# Minibinder designs against a Burkholderia winged helix-turn-helix regulator

The target is a winged helix-turn-helix transcriptional regulator from the Burkholderia cepacia complex.

Target sequence: MKKQRLLPVSPHPIVRAERLIGDRWSLSILYDIFLGIRRFCLLQKDLGIASNILSNRLQQLVEGGLLQPAAPTCGATHAEYVLTRRGAALQPVIVALGRWAEENPPVQPE

Starting binder sequence: QYSFEEYLKLFKELLELAKSGEKDEELIKAFRKFVKSDDYVEFIRKVRKEFSPEEILAVNNHVKNN

Predicted structure:
Amino acid sequence: MKKQRLLPVSPHPIVRAERLIGDRWSLSILYDIFLGIRRFCLLQKDLGIASNILSNRLQQLVEGGLLQPAAPTCGATHAEYVLTRRGAALQPVIVALGRWAEENPPVQPE
Amino acid sequence: QYSFEEYLKLFKELLELAKSGEKDEELIKAFRKFVKSDDYVEFIRKVRKEFSPEEILAVNNHVKNN
Repeated sequence: MKKQRLLPVSPHPIVRAERLIGDRWSLSILYDIFLGIRRFCLLQKDLGIASNILSNRLQQLVEGGLLQPAAPTCGATHAEYVLTRRGAALQPVIVALGRWAEENPPVQPE
Repeated sequence: QYSFEEYLKLFKELLELAKSGEKDEELIKAFRKFVKSDDYVEFIRKVRKEFSPEEILAVNNHVKNN
């Protein structure tokens, strides 16, 4: 009697992307890192994000294969993050999002 | 120790070089040093309001690749 009870549907590609970068912070974090803002304290300063939220999101982006911590070096005392090849492949997505936002300005100024 | 206007001029020059494919090692070196400085975050917050992500990323890619 092993029948077609639907198993949870495998996520289609947009949902897979959403699960990885669809939260409030991930795209902004990635954009900062593309711009060379790679240290935890500088990301926090730019984004105005709580320390625990930033730490959790960076860990999830590392586990998702988009970021990697900078290799430990003598004298390095704080974490930096760099893009993996998989993470760098998101640059065209960030460009496209920016173009869309420029072409579709907010309806009401805030 | 540069002013905001001097860094903005540097950024605009690098944007034009990125478009043309030409290189200026002194400008690239100066921008790499600036990215590491305490003033960079505030600079980038201002330029993100005036330039598209495509333009800003073109400068950063130009600097990274050369």

All structures and binding outcomes here were predicted by a model, and none was measured experimentally.

## 1. V35->W and E54->F

The first design made two swaps in the binder. V35, in helix 2, had rested against target G36, while E54, in helix 4, had touched target V95 and formed a salt bridge with R99.

Predicted affinity fell sharply, and the starting binder remained the incumbent. The model could not place the variant reliably. Either large aromatic ring may have crowded the interface, but their effects could not be separated.

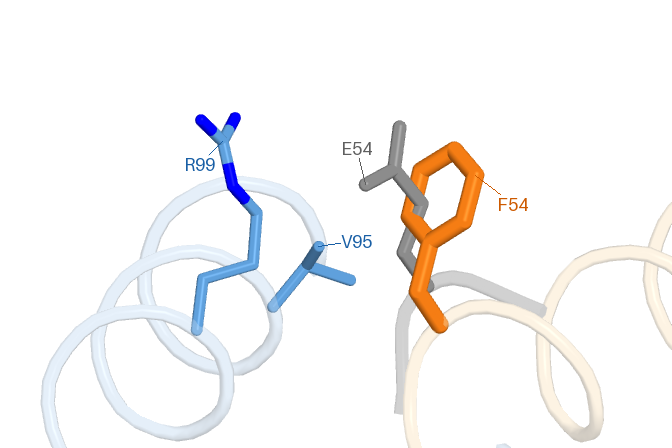
E54->F beside target V95 and R99, with the old side chain gray, the new one orange and target residues blue. Throughout, dashed lines are the polar contacts of just the one model drawn; the description keeps to bonds found in a majority of the models.

## 2. R45->P

Binder R45, in helix 3, had held target D46 through a salt bridge and a hydrogen bond to its backbone.

With proline there, the design was far less likely to bind, by the model, and no dependable complex emerged. Proline could supply neither interaction and probably disturbed the helix too.

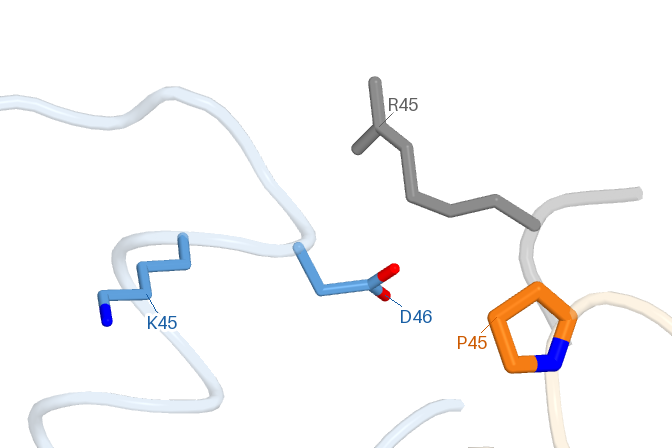
R45->P near target K45 and D46.

## 3. V41->A and H62->N

Binder V41, in helix 3, had nestled against target I37, L42 and D46. H62, in helix 4, had no consistent partner on the target.

Predicted affinity fell, and both swaps were dropped. A41 still reached I37 and L42 but not D46, while N62 stayed unengaged. Other contacts rearranged, with binder R48 and L57 both leaving target Y31. The smaller alanine plausibly underfilled its site, although it was never tested alone.

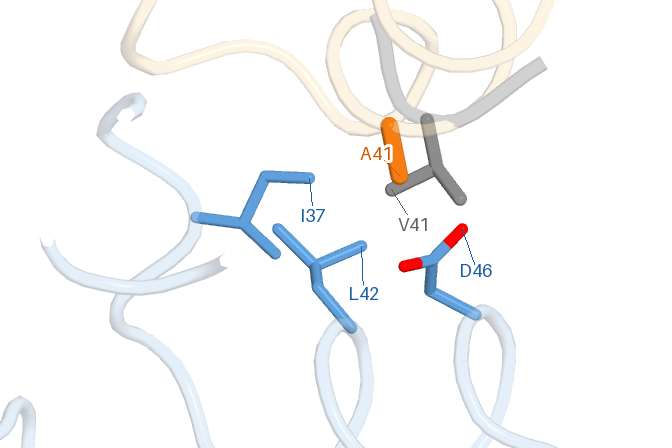
V41->A among target I37, L42 and D46.

## 4. R48->W and S52->Y

Binder R48, in helix 3, had lain against target Y31 and formed salt bridges with D32 and D46. S52, in the following loop, had only grazed target E102.

The pair brought a steep fall in predicted affinity and left the binder's position uncertain. Removing the positive charge between the aspartates was a likely cause, though the bulk of either new ring could have contributed.

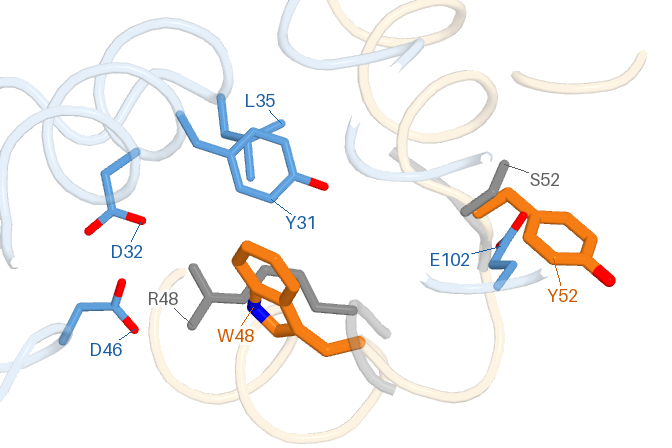
R48->W and S52->Y laid onto the earlier design's pose, with target Y31, D32, L35, D46 and E102.

## 5. N60->D

Binder N60, in helix 4, had touched target L35 and hydrogen-bonded to its backbone.

By the model, this design was much less likely to bind, and it had no trustworthy docked arrangement. Aspartate has nearly the shape of asparagine but lacks the amide NH2. The swap probably replaced a hydrogen-bond donor with a negative charge facing a backbone carbonyl.

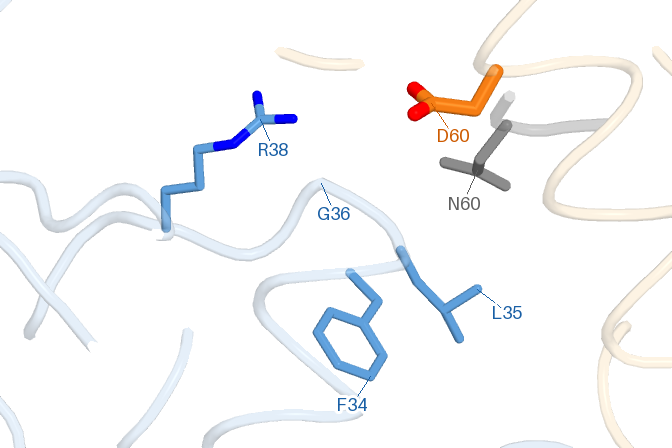
N60->D near target F34, L35, G36 and R38.

## 6. E42->D and E54->R

Binder E42, in helix 3, had made no lasting contact with the target. E54 had touched target V95 and paired with R99.

Predicted affinity rose, and this design became the incumbent, carrying both swaps forward. D42 formed a new salt bridge with target K45, perhaps because the shorter side chain held its carboxylate in a better place. R54 kept the V95 contact but put a positive charge near R99. The new bridge was the more natural explanation, though this design alone could not establish that.

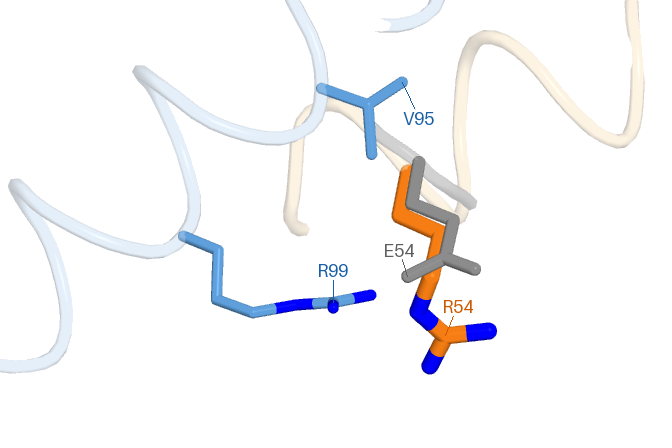
E54->R beside target V95 and R99.

## 7. I56->K

Binder I56, in helix 4, had made a hydrophobic contact with target L35.

Lysine sent predicted affinity far below the incumbent's, and the model settled on no clear binding mode. A charged, flexible side chain was probably a poor cover for the leucine, which binder Y40, L57 and N60 also surrounded.

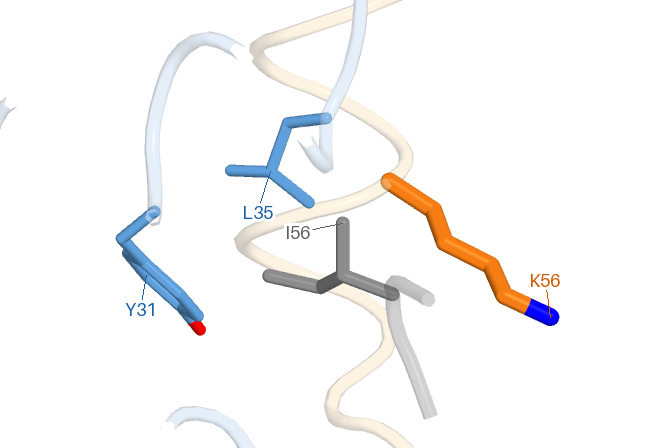
I56->K near target Y31 and L35.

## 8. R48->E and I56->V

This design reversed the charge of binder R48, the partner of target Y31, D32 and D46, and shortened I56, which lay against target L35.

It was less likely to bind than the incumbent, by the model. V56 still touched L35, but E48 no longer engaged the target and the binder shifted. Binder R45 picked up a salt bridge to D32 while losing its hydrogen bond to the D46 backbone. Repulsion between E48 and the aspartates seemed the likelier cause, but the valine's share was unknown.

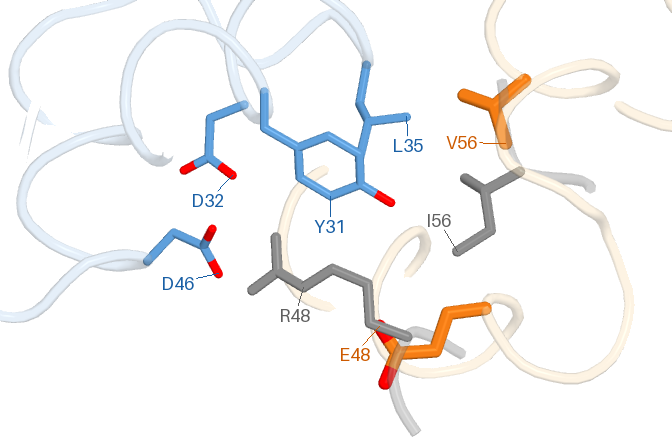
R48->E and I56->V with target Y31, D32, L35 and D46.

## 9. R48->D

Here binder R48, which had bridged target D32 and D46 alongside Y31, was swapped on its own.

Predicted affinity dropped steeply, and the complex could not be modelled with confidence. Together with designs 4 and 8, this suggested that the acidic patch called for a long, positive side chain. The contacts did not explain why the glutamate design had suffered less.

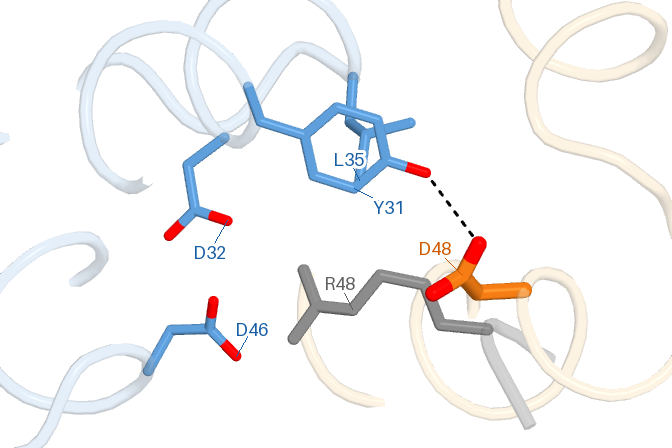
R48->D near target Y31, D32, L35 and D46.

## 10. K9->E

Binder K9, in helix 1, had no regular contact with the target.

Predicted affinity was essentially unchanged, and the incumbent stayed. E9 found no partner either, so the charge reversal was probably too far from the interface to matter.

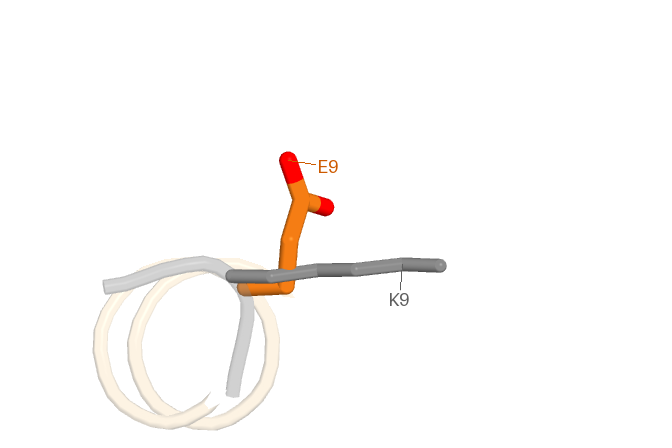
K9->E, with no target residue close enough to be drawn.

## 11. L57->E

Binder L57, in helix 4, had sat among target Y31, F34, L35 and Q91.

The model made this design far less likely to bind. Of those partners, E57 retained only F34. Binder R48 also came away from Y31 and N60 lost its packing against L35, while new contacts appeared near target R39 and K45. A carboxylate in this largely hydrophobic site probably unsettled the surrounding interface.

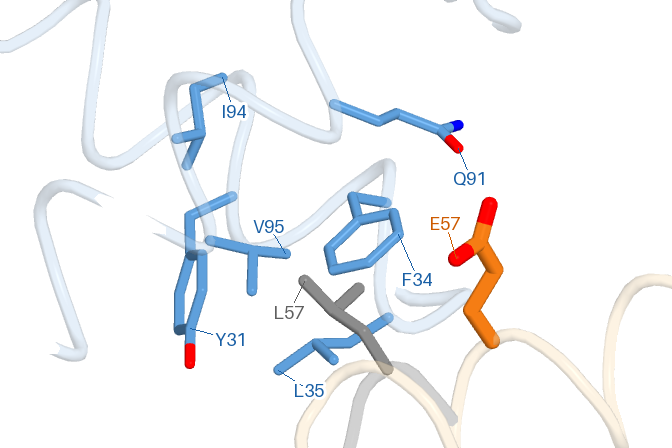
L57->E among target Y31, F34, L35, Q91, I94 and V95.

## 12. P53->V

Binder P53, at the start of helix 4, had touched target Y31 and G98.

Predicted affinity rose with this single swap, giving a new incumbent with V53 alongside D42 and R54. The valine kept both contacts, reached target I94 and formed a backbone hydrogen bond with E102. Its branched side chain probably filled the hydrophobic surface better, and unlike proline it had a backbone NH to donate.

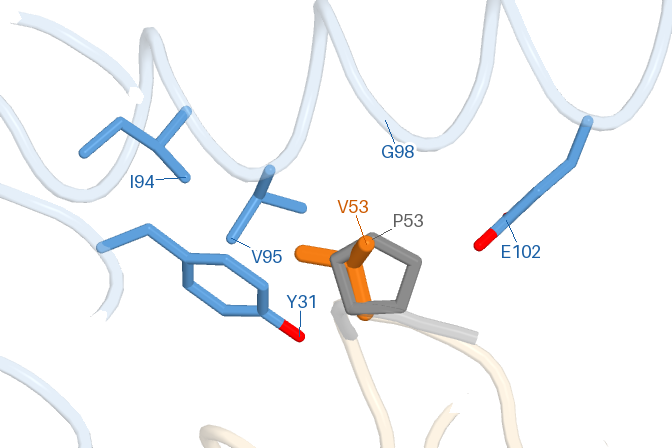
P53->V with target Y31, I94, V95, G98 and E102.

## 13. R54->E

Binder R54 had lain against target V95, close to the like-charged R99. This swap restored the original glutamate.

Predicted affinity held about level, so the incumbent kept R54. E54 touched V95 and regained the salt bridge with R99, to no evident benefit. Charge apparently mattered little here, perhaps because the pair was exposed to solvent. That pointed to D42 as the source of the gain in design 6, although V53 had since been added.

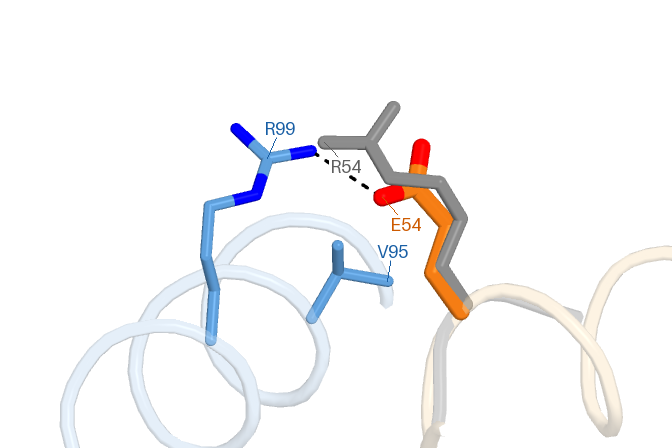
R54->E beside target V95 and R99.

## 14. K46->R

Binder K46, in helix 3, had not consistently touched the target.

By the model, the design was about as likely to bind as the incumbent, and it was not kept. R46 made no lasting contact, as might be expected of a conservative swap outside the interface. Neighboring binder R45 lost its hydrogen bond to the backbone of target D46 without apparent cost.

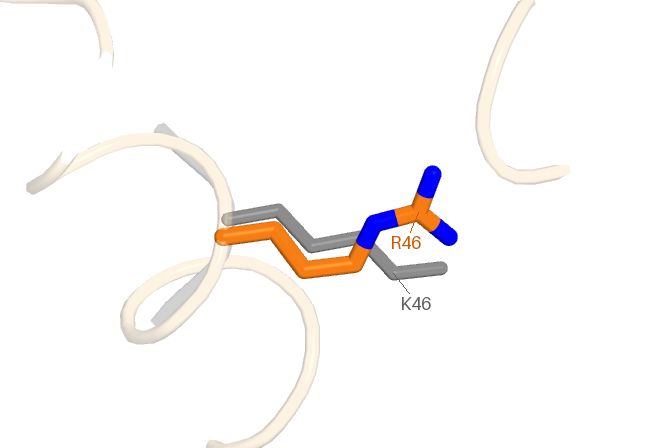
K46->R, with no target residue near enough to be shown.

## 15. L57->Q

Binder L57, the contact for target Y31, F34, L35 and Q91, was swapped this time for a neutral polar residue.

Predicted affinity fell far below the incumbent's. Q57 touched only F34, while binder V53 lost target I94 and N60 no longer lay against L35. Because glutamine is uncharged, the loss in design 11 probably reflected more than charge: the site seemed to need a hydrophobic side chain.

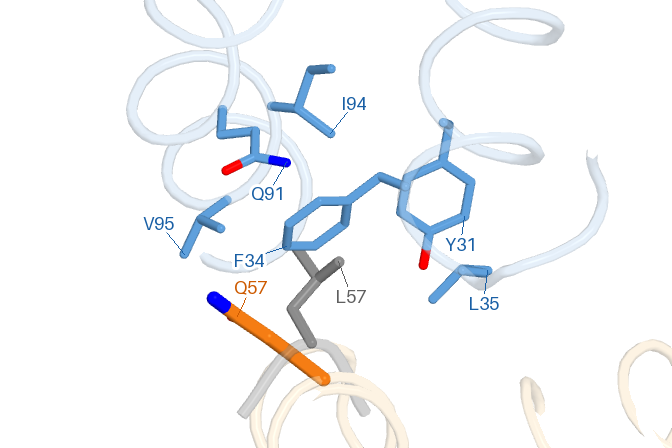
L57->Q among target Y31, F34, L35, Q91, I94 and V95.

## 16. L57->S

This design put a small hydroxyl side chain where binder L57 had met target Y31, F34, L35 and Q91.

It too was much less likely to bind, by the model. S57 kept just F34, and binder V53 traded target Y31 and I94 for packing against V95 and E102. A new salt bridge from binder D38 to target R39 did not compensate. Leucine's nonpolar bulk had probably helped seat the whole of helix 4.

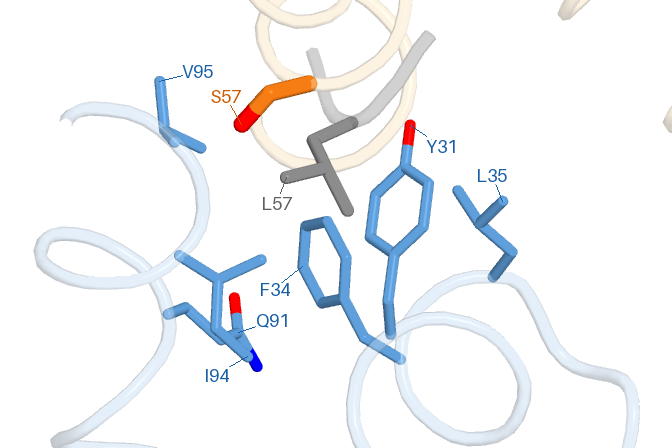
L57->S among target Y31, F34, L35, Q91, I94 and V95.

## 17. R45->N

Binder R45 had engaged both the carboxylate and the backbone of target D46.

Asparagine caused a large fall in predicted affinity, with no reliable placement of the binder. It is short and neutral, so lost reach and charge could account for both this result and that of design 2, without requiring a proline kink.

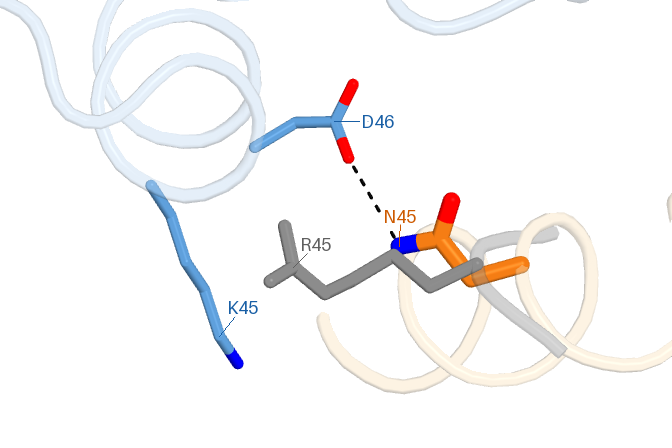
R45->N near target K45 and D46.

## 18. K36->E and I56->K

Binder K36, in helix 2, had sat near the like-charged target R38, and I56 had covered target L35.

Predicted affinity dropped sharply, and the model offered no convincing complex. I56->K had done the same alone in design 7, so it was probably sufficient here. Any benefit from an acid near R38 would have been masked.

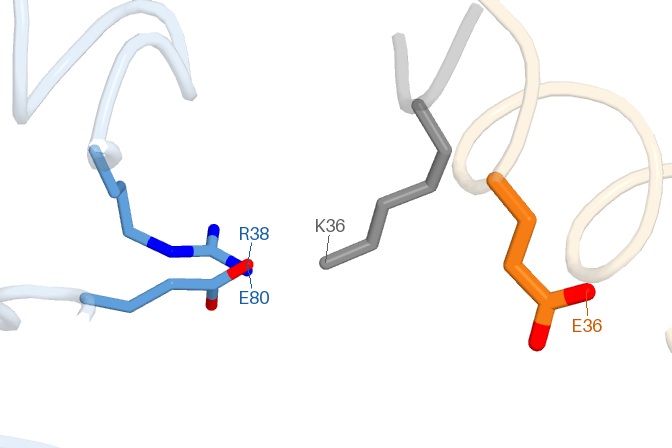
K36->E laid onto the earlier design's pose, with target R38 and E80.

## 19. Y7->H and R45->K

Binder Y7, in helix 1, had no persistent target contact. R45 had supplied a salt bridge and a hydrogen bond to target D46.

Predicted affinity stayed about the same, and the incumbent was retained. H7 remained out of contact. The binder's new K45 leaned on target D46 and hydrogen-bonded to the backbone of the target's own K45. Although the salt bridge was gone, a long, positive side chain able to reach the target backbone apparently sufficed.

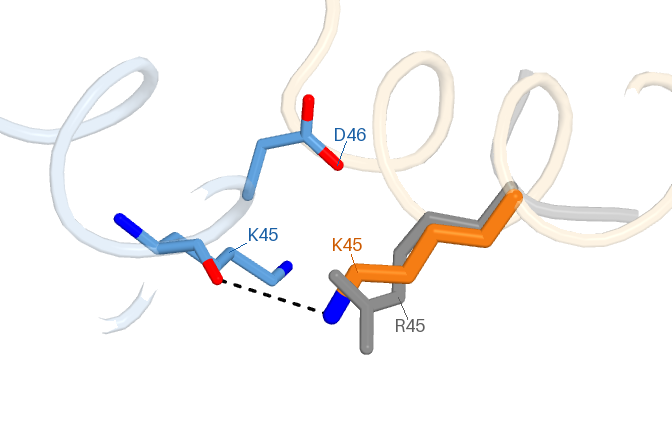
Binder R45->K near target K45 and D46.

## The final design and what the target favors

The best binder was design 12, carrying E42->D, P53->V and E54->R. Its predicted affinity was far above that of the starting binder, and its interface was modelled with confidence.

Final binder sequence: QYSFEEYLKLFKELLELAKSGEKDEELIKAFRKFVKSDDYVDFIRKVRKEFSVREILAVNNHVKNN

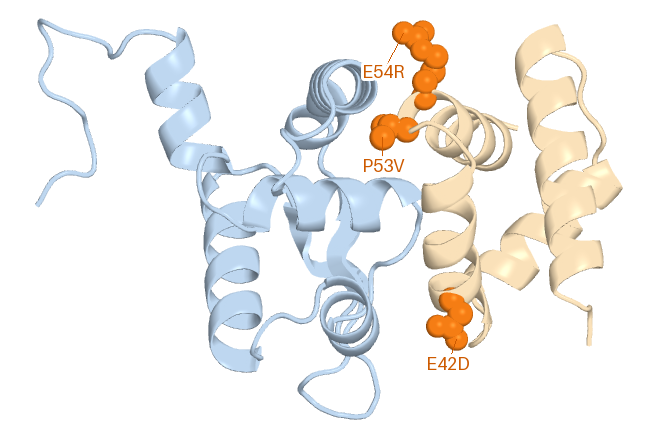
The final complex, with the target pale blue, the binder pale orange and side chains that differ from the start as orange spheres.

The predictions favored a hydrophobic face on binder helix 4, against target Y31, F34, L35 and I94. That meant leucine at 57, a nonpolar residue at 56 and valine rather than proline at 53. Beside them, N60 supplied a hydrogen bond to the target L35 backbone that aspartate apparently could not replace.

On binder helix 3, the predictions favored long, positive side chains facing target D32 and D46: arginine at 48, and arginine or lysine at 45. Aspartate at 42, paired with target K45, and valine at 41, against target I37 and L42, also looked useful, though neither was tested alone. Binder Y40 and N61 contacted target L35 and Q91, respectively, but were never varied.

The swaps to avoid, by the model, were polar residues at binder position 57, lysine at 56, acids at 48 or 60, and proline or asparagine at 45. Large aromatics at 35, 48, 52 and 54 fared badly, but only in pairs, which left their individual effects unresolved. Position 54 accepted either charge, and the swaps at 7, 9 and 46 made little predicted difference.